# Mutations in a nanobody against a bacterial integron gene cassette protein

The nanobody covered a surface of the bacterial integron gene cassette protein that was built mostly from loops, with hydrophobic side chains lying among acidic residues and exposed backbone. All structures were modelled, and every effect on binding came from computation rather than experiment.

Target sequence: MTAIGIPKDVQSSAQQIVERFNQANLRSSAVYVARFKGMYLYLDRKDYGSAPVAICRLKYTGSFNNWGFAIFKHSSNRYDSEEFMFPGAIYLDGTIEGAMRCSLEAYPP

Starting binder: DVQLVESGGGLVQPGGSLRLSCAASGFTFSRSVMSWFRQAPGKEREFIGAITGSNYILYYADSEKGRFTISRDNSKNTLYLQMNSLRPEDTAVYYCAADVKGTGWGDDAIDYWGQGTLVTVSS

Predicted starting complex, target first:
């Protein structure tokens, strides 16, 4: 299989969700920025005009609402898919919106 | 009052199966993250896996991959652990745990612990 990454239509849909989430849930305090690389959607965040900070990573599994979640851990400077409990985990449901709600709890602006 | 009550433990031969249950009360089960831990004699407590109210599943230990299945039934407020192909090293006290507040990291995320159920795997 040639690794061509997340399909373009999935990228567009994901980008749209991130933008709507920013508008609906984040006033002028923060904005999530999506980056696509390989099979991963990286969500970075700018808080109050700061430089983007790594927040979480979502792995595309071939189904749009079944994203694999990994929180970024500053203590190890990596995305940790094996972290067993973290703030906001109750919001994880395989959706991008659920992951964004989780990460707001884990890393409040 | 919150209660988490594990059951289904016991003595089983290597290669056998057990299904553990955890009956929960006193909180909104469907909005909780439920998890299983185990602690073998003389060892640190080990995370097995977690499942959200929306059935998003986290499994931690590679050695349990394909042998253990975590599930939940929100209509019965019950968490399950299906354990297959059991080995002597699976002997441990198995704990049900609940993250209800959703604000902590690691062990600090767990708001409530069950008392545990003993699983002994012995030939």
């Amino acid at each position: 299989m040639t690794a061509i990454g997340i399909p373009k239509d999935v990228q567009s849909s994901a980008q749209q969700i991130v933008e709507r989430f920013n508008q609906a849930n984040l006033r002028s305090s923060a904005v999530y920025v999506a980056r696509f690389k390989g099979m991963y959607l990286y969500l970075d965040r700018k808080d109050y005009g700061s430089a983007p900070v790594a927040i979480c990573r979502l792995k595309y599994t071939g189904s749009f609402n079944n994203w694999g979640f990994a929180i970024f851990k500053h203590s190890s400077n990596r995305y940790d898919s094996e972290e067993f409990m973290f703030p906001g985990a109750i919001y994880l449901d395989g959706t991008i919106e659920g992951a964004m709600r989780c990460s707001l709890e884990a890393y409040p602006p | 009052d919150v209660q988490l009550v594990e059951s289904g433990g016991g003595l089983v031969q290597p290669g056998g199966s057990l299904r553990l249950s955890c009956a929960a009360s006193g909180f909104t089960f469907s909005r909780s993250v439920m998890s299983w831990f185990r602690q073998a004699p003389g060892k640190e407590r080990e995370f097995i896996g977690a499942i959200t109210g929306s059935n998003y599943i986290l499994y931690y230990a590679d050695s349990e991959k394909g042998r253990f299945t975590i599930s939940r039934d929100n209509s019965k407020n019950t968490l399950y652990l299906q354990m297959n192909s059991l080995r002597p090293e699976d002997t441990a006290v198995y704990y049900c745990a609940a993250d209800v507040k959703g604000t902590g990291w690691g062990d600090d995320a767990i708001d409530y612990w069950g008392q545990g159920t003993l699983v002994t795997v012995s030939s």

Residues were numbered sequentially along each chain, not by an antibody scheme. At the start, binder framework residues F37 and F47 met target F84, CDR2 reached target F69 and L92–G94, and CDR3 lay along target M85–G88. Each step added one mutation to the current lead, the best design up to that point, and only improvements were kept.

## Step 1: Y56W

Binder Y56, in CDR2, hydrogen-bonded to the backbone of target F69 and rested against L92, D93 and G94. Relative to the starting design, Y56W was predicted to bind worse. Tryptophan also reached target N66 and W67 but lost the hydrogen bond, suggesting that extra surface could not replace it.

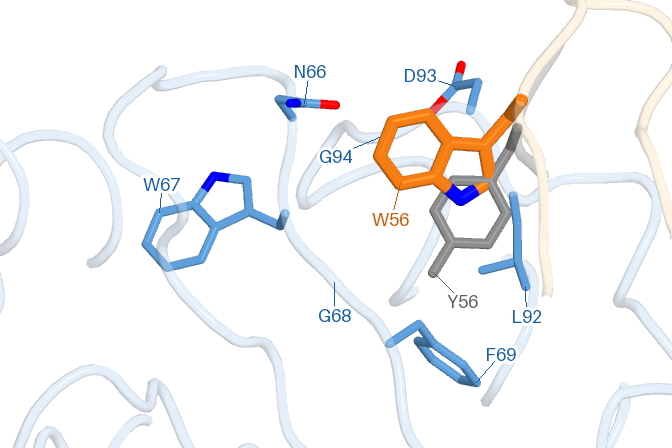
Y56W near target F69 and L92–G94, with the old side chain gray, the new one orange and target residues blue. Throughout, dashed lines are the polar contacts of just the one model drawn; some don't hold up in repeat predictions, and the text doesn't count them.

## Step 2: L58W

Binder L58, also in CDR2, only grazed target F84. With L58W applied, predicted binding was enhanced, and this variant became the current lead. Tryptophan hydrogen-bonded to the backbone of target E83, and its broad ring probably covered the loop better than leucine had.

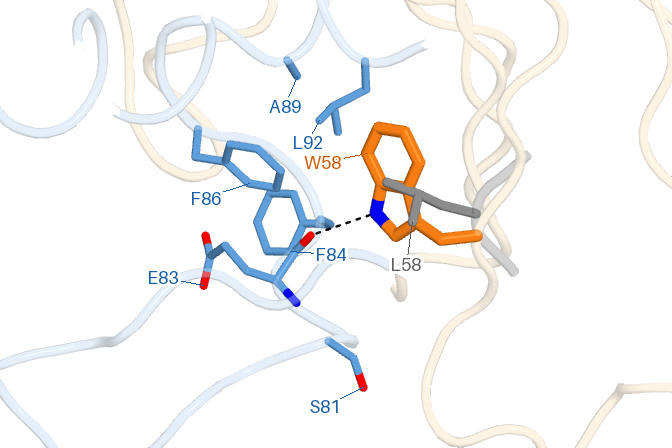
L58W beside target E83, F84 and L92.

## Step 3: G106I

In CDR3, binder G106 shared a backbone-to-backbone hydrogen bond with target M85. Against the current lead, G106I gave weaker computed binding. The bond survived, but binder V33 and D99 lost contact with M85, perhaps because the branched side chain disturbed the local fit.

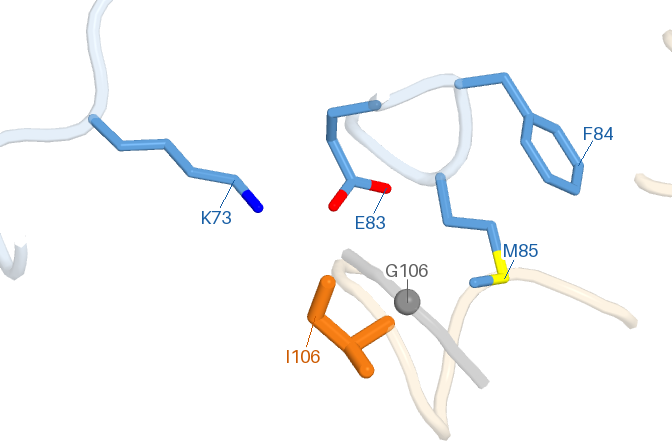
G106I near target K73 and E83–M85.

## Step 4: T103G

Binder T103, in CDR3, made only glancing contact with target P87 and E105. Carrying T103G, the binder was expected to bind much like the current lead, which was retained. Glycine still brushed P87, so the threonine side chain had apparently contributed little.

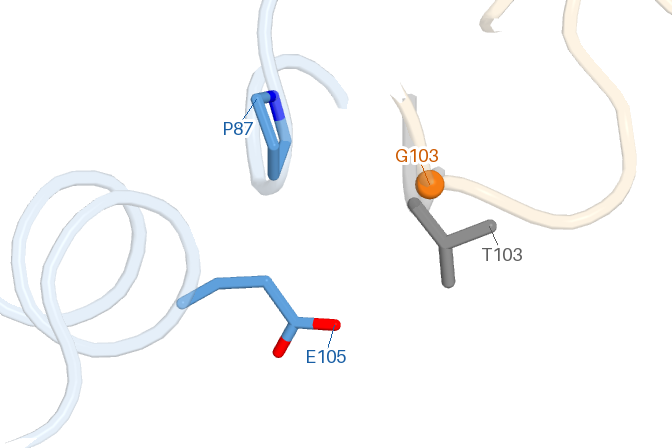
T103G with target P87 and E105.

## Step 5: W58F

Binder W58 supplied a hydrogen bond to the target E83 backbone. Relative to the current lead, W58F was predicted to bind about the same, and tryptophan stayed. Phenylalanine lacked the bond but lay against target E83, F84 and L92, while several contacts shifted elsewhere. Aromatic packing may have compensated.

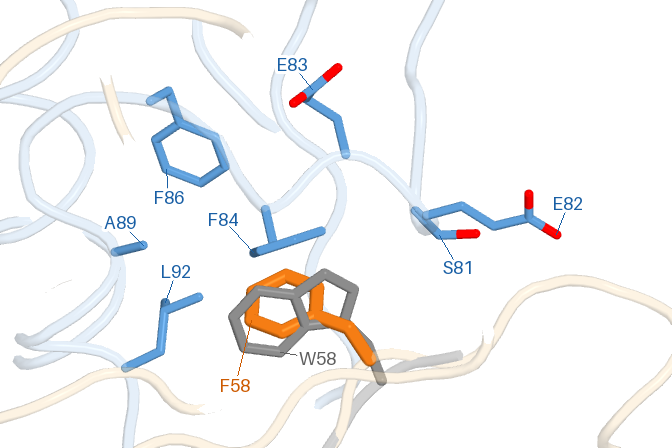
W58F among target E83, F84 and L92.

## Step 6: W58K

Lysine next replaced binder W58, the partner of target E83. With W58K applied, modelled binding was greatly reduced. Lysine bonded to the backbone of target S81 and touched F84, while binder G102 lost its backbone bond to target G88. Despite the acidic residues nearby, a flexible, charged chain seemed a poor substitute for the ring.

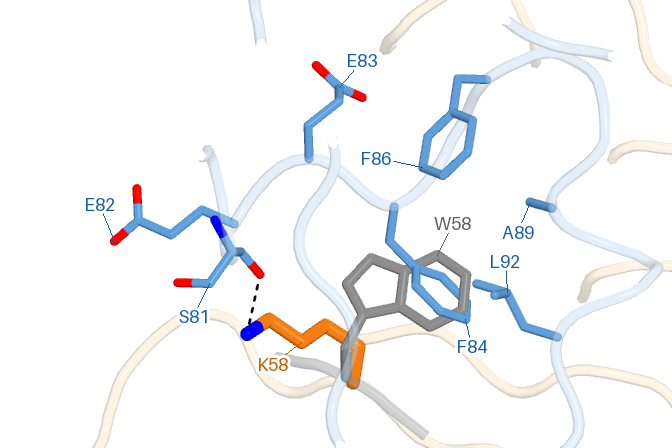
W58K alongside target S81–F84.

## Step 7: G106W

Tryptophan was placed at binder G106, whose backbone paired with target M85. Computed binding for G106W was far weaker than for the current lead. The backbone bond disappeared, and the new ring met target I71, F86, P87, A106 and Y107. Binder W105 had occupied that patch, so the neighboring tryptophans probably competed for it.

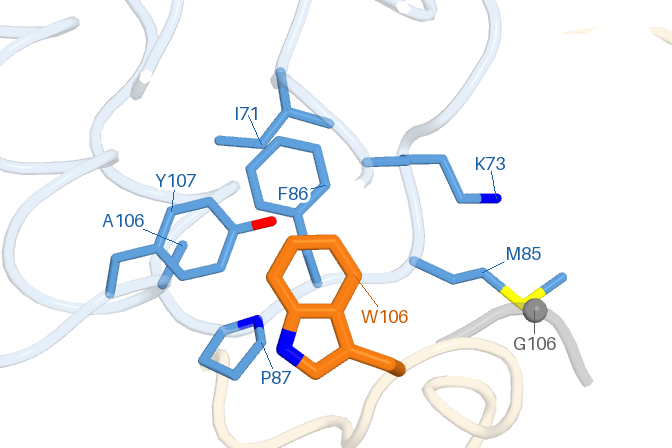
G106W near target M85–P87 and Y107, with the old binder laid onto the new pose.

## Step 8: W58M

This mutation removed the ring of binder W58, which bonded to target E83. Carrying W58M, the binder was predicted to bind worse than the current lead. Methionine touched target F84 and L92 without that bond, and binder G102 lost its bond to target G88. Hydrophobic character alone appeared insufficient here.

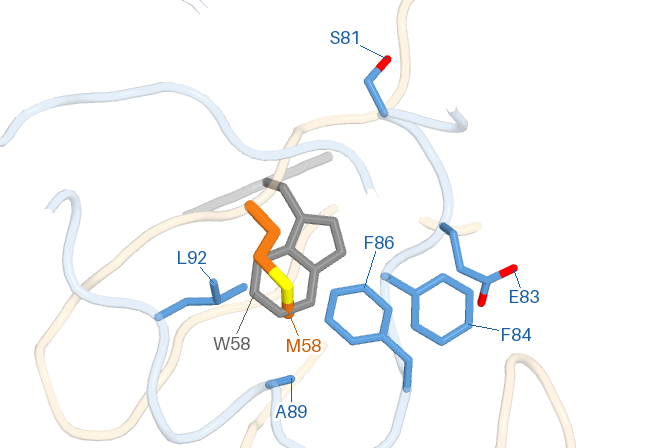
W58M with target E83, F84 and L92.

## Step 9: S54A

Binder S54, in CDR2, sat against target D93. Relative to the current lead, S54A was predicted to bind better, and it was carried forward with L58W.

Alanine kept the D93 contact. Binder S35 and A50 gained contact with target F84, as did binder Y56 with target F69, while some contacts with target M85 and K73 were lost. Removing the hydroxyl may have let CDR2 settle more favorably, although similar shifts had accompanied W58F without benefit.

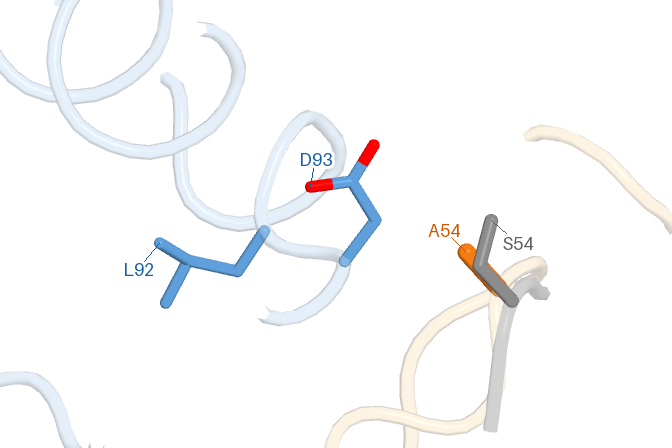
S54A beside target L92 and D93.

## Step 10: G102S

The backbone of binder G102, in CDR3, bonded to that of target G88. With G102S applied, expected binding was roughly maintained, and the mutation was not kept. Serine preserved that bond, added others to the backbone of target G88, A89 and I90, and touched I90. Lost packing on target F84 and A89, or the cost of stripping water from the hydroxyl, may have offset these gains.

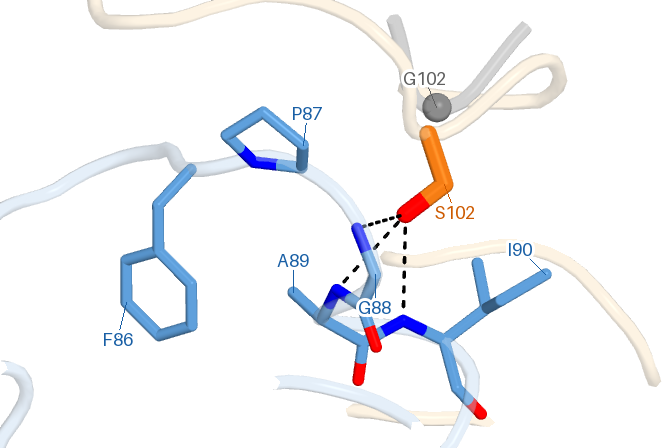
G102S along target G88–I90.

## Step 11: W105M

Binder W105, in CDR3, spanned target F86, P87, A106 and Y107. Against the current lead, W105M gave much weaker predicted binding. Methionine merely skimmed P87, presumably because a slender chain could not cover this wide hydrophobic patch.

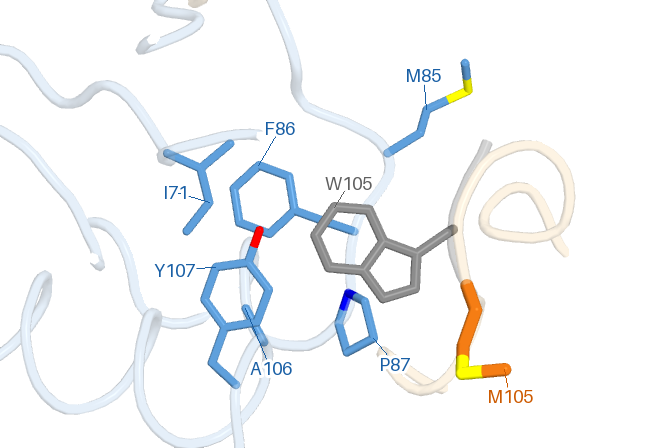
W105M facing target F86, P87, A106 and Y107.

## Step 12: G106T

Threonine replaced binder G106, the backbone partner of target M85. Carrying G106T, the binder was computed to bind worse than the current lead. The new residue held no consistent contact with the target, suggesting that its branched side chain hindered the close approach of the two backbones.

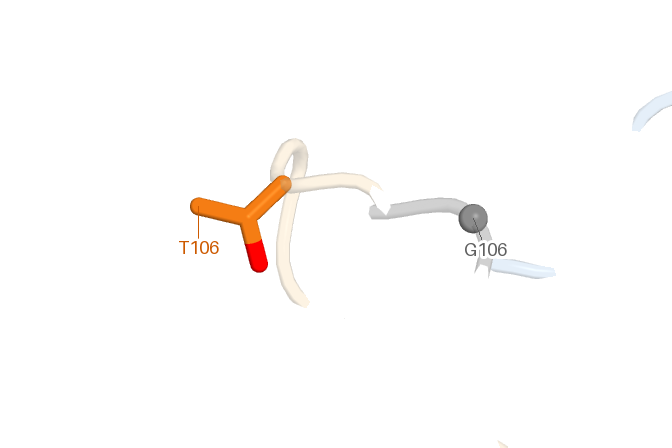
G106T, with the old binder laid onto the new pose.

## Step 13: Y56R

Binder Y56 now leaned on target F69 and L92 while bonding to the F69 backbone. Relative to the current lead, Y56R was predicted to bind far worse. The variant could not be placed reliably on the target, leaving its contacts unknown. Loss of tyrosine's ring and hydrogen bond was a plausible cause.

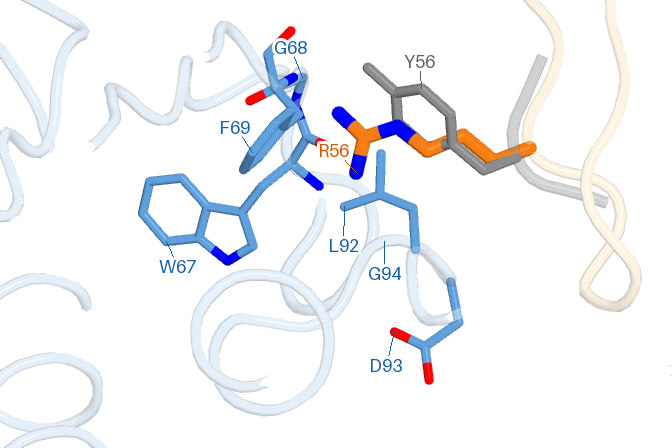
Y56R near target F69 and L92, with the variant laid onto the earlier design's pose.

## Step 14: G106S

Serine added a small polar side chain at binder G106, opposite target M85. With G106S applied, modelled binding was reduced. The backbone bond to M85 persisted, and the contacts did not explain the decline.

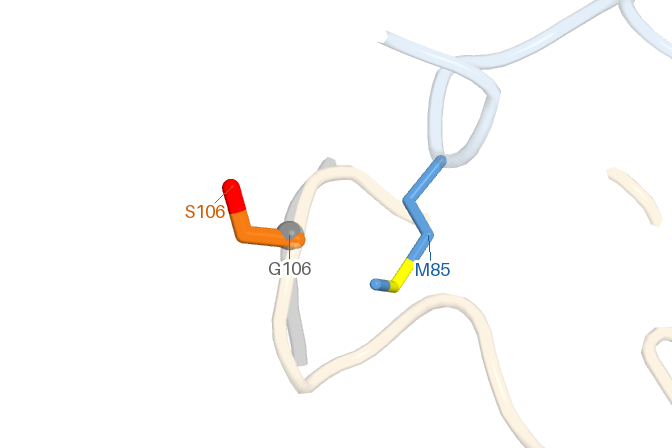
G106S beside target M85.

## Step 15: W105L

Leucine replaced binder W105 over target F86, P87, A106 and Y107. Predicted binding for W105L was far weaker than for the current lead. Leucine reached only F86 and P87, and some contacts with target E82 and F84 were lost elsewhere. Like methionine, it seemed too small to bridge the patch.

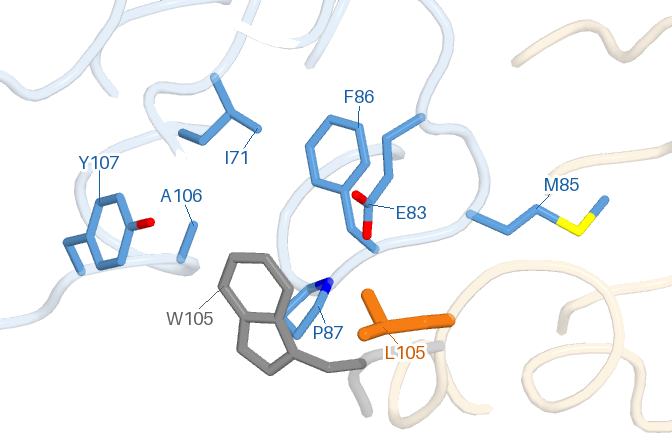
W105L with target F86, P87, A106 and Y107.

## Step 16: W58Y

Binder W58 by now touched target E82, E83, F84, A89 and L92, and still bonded to the E83 backbone. Carrying W58Y, the binder was expected to bind far worse than the current lead. Tyrosine bonded to the F84 backbone instead and packed against that residue alone. Since phenylalanine had been tolerated in an earlier lead, accommodating the hydroxyl may have pulled the ring out of position.

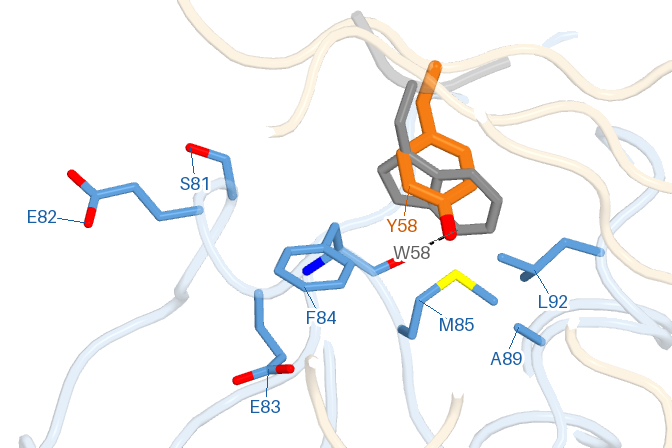
W58Y among target E82–F84, A89 and L92.

## Step 17: D99Q

Binder D99, in CDR3, had only marginal contact with target I90. Relative to the current lead, D99Q was predicted to bind better, and it joined L58W and S54A.

Glutamine hydrogen-bonded to the backbone of target F86. Binder W105 gained contact with target I71 and binder I110 with target F84, although binder G102 lost its bond to target G88. The longer, neutral side chain probably helped by offering a hydrogen-bond donor that aspartate lacked.

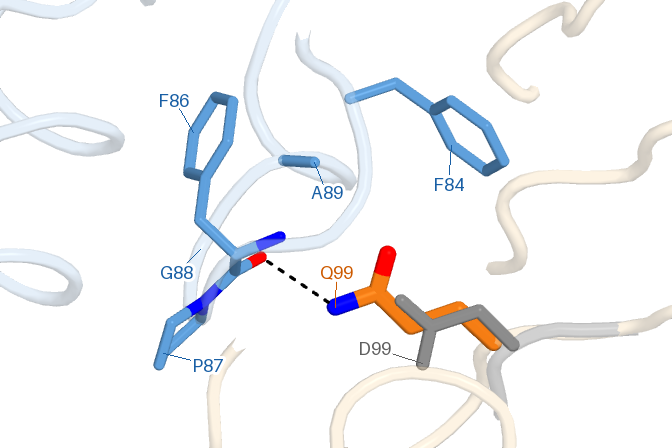
D99Q near target F84 and F86–A89.

## Step 18: G106A

Binder G106 remained paired with the backbone of target M85. With G106A applied, computed binding was about maintained, and glycine stayed. Alanine kept the bond, though binder W105 lost contact with target I71. A lone methyl group appeared tolerable, at least in this lead.

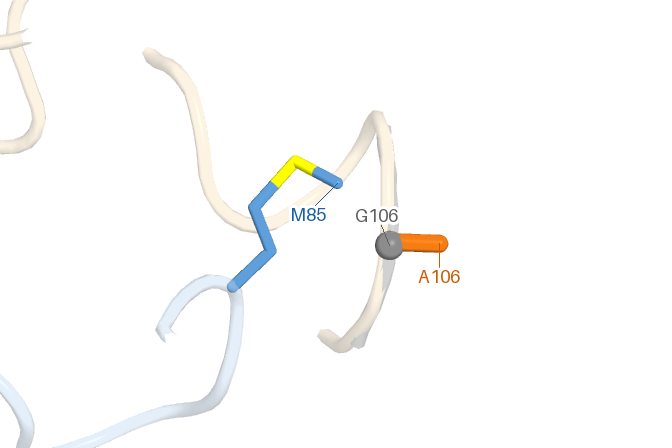
G106A next to target M85.

## Step 19: A50W

Binder A50, in CDR2, lay against target F84. Compared with the current lead, A50W gave much weaker predicted binding. The new tryptophan touched target F84 and L92, but binder W58 lost its E83 bond and L92 contact, and binder Y56 no longer packed against target F69. The added bulk probably displaced these neighbors.

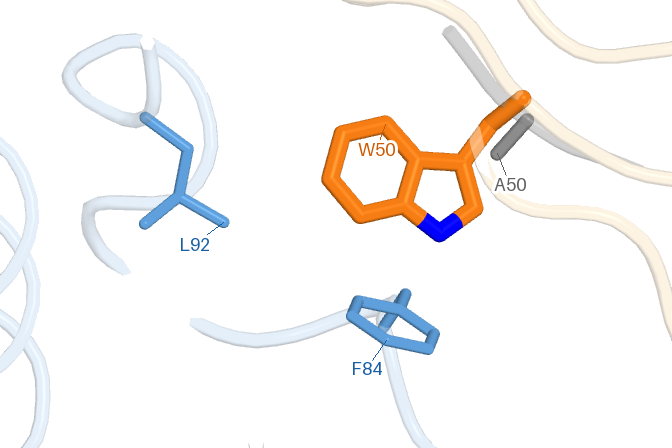
A50W with target F84 and L92.

## The design with S54A, L58W and D99Q

The best design combined S54A, L58W and D99Q. It was predicted to bind far better than the starting nanobody, and its interface was modelled with confidence.

Final binder: DVQLVESGGGLVQPGGSLRLSCAASGFTFSRSVMSWFRQAPGKEREFIGAITGANYIWYYADSEKGRFTISRDNSKNTLYLQMNSLRPEDTAVYYCAAQVKGTGWGDDAIDYWGQGTLVTVSS

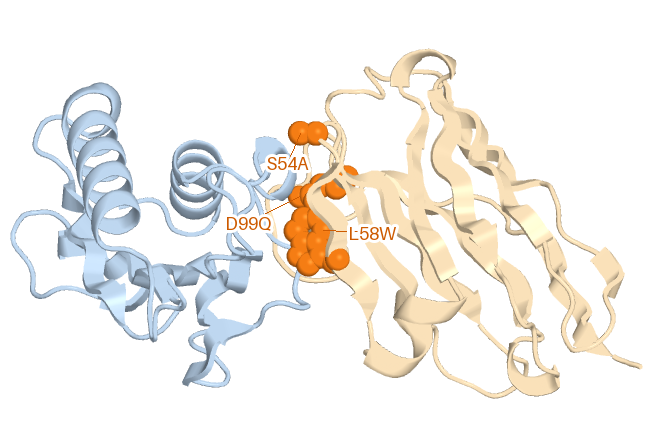
The final complex, with the target pale blue, the binder pale orange and the mutated side chains as orange spheres.

## What the predictions favored

The predictions favored three aromatic anchors on the binder. W105 bridged target I71, F86, P87, A106 and Y107, and Y56 combined packing with a bond to the target F69 backbone. Position 58 suited tryptophan or phenylalanine against target E83, F84 and L92. Binder V33, S35, F37, F47, A50 and I110 surrounded target F84, although only A50 among them was varied.

Around these anchors, the preferred binder residues were glutamine at 99, bonding to the target F86 backbone, alanine at 50 and 54, and glycine or alanine at 106, opposite target M85. The changes to avoid were smaller aliphatic residues at 105, tryptophan or arginine at 56, tyrosine or non-aromatic residues at 58, tryptophan at 50, and side chains larger than alanine at 106. Additional contacts or hydrogen bonds did not by themselves ensure better predicted binding.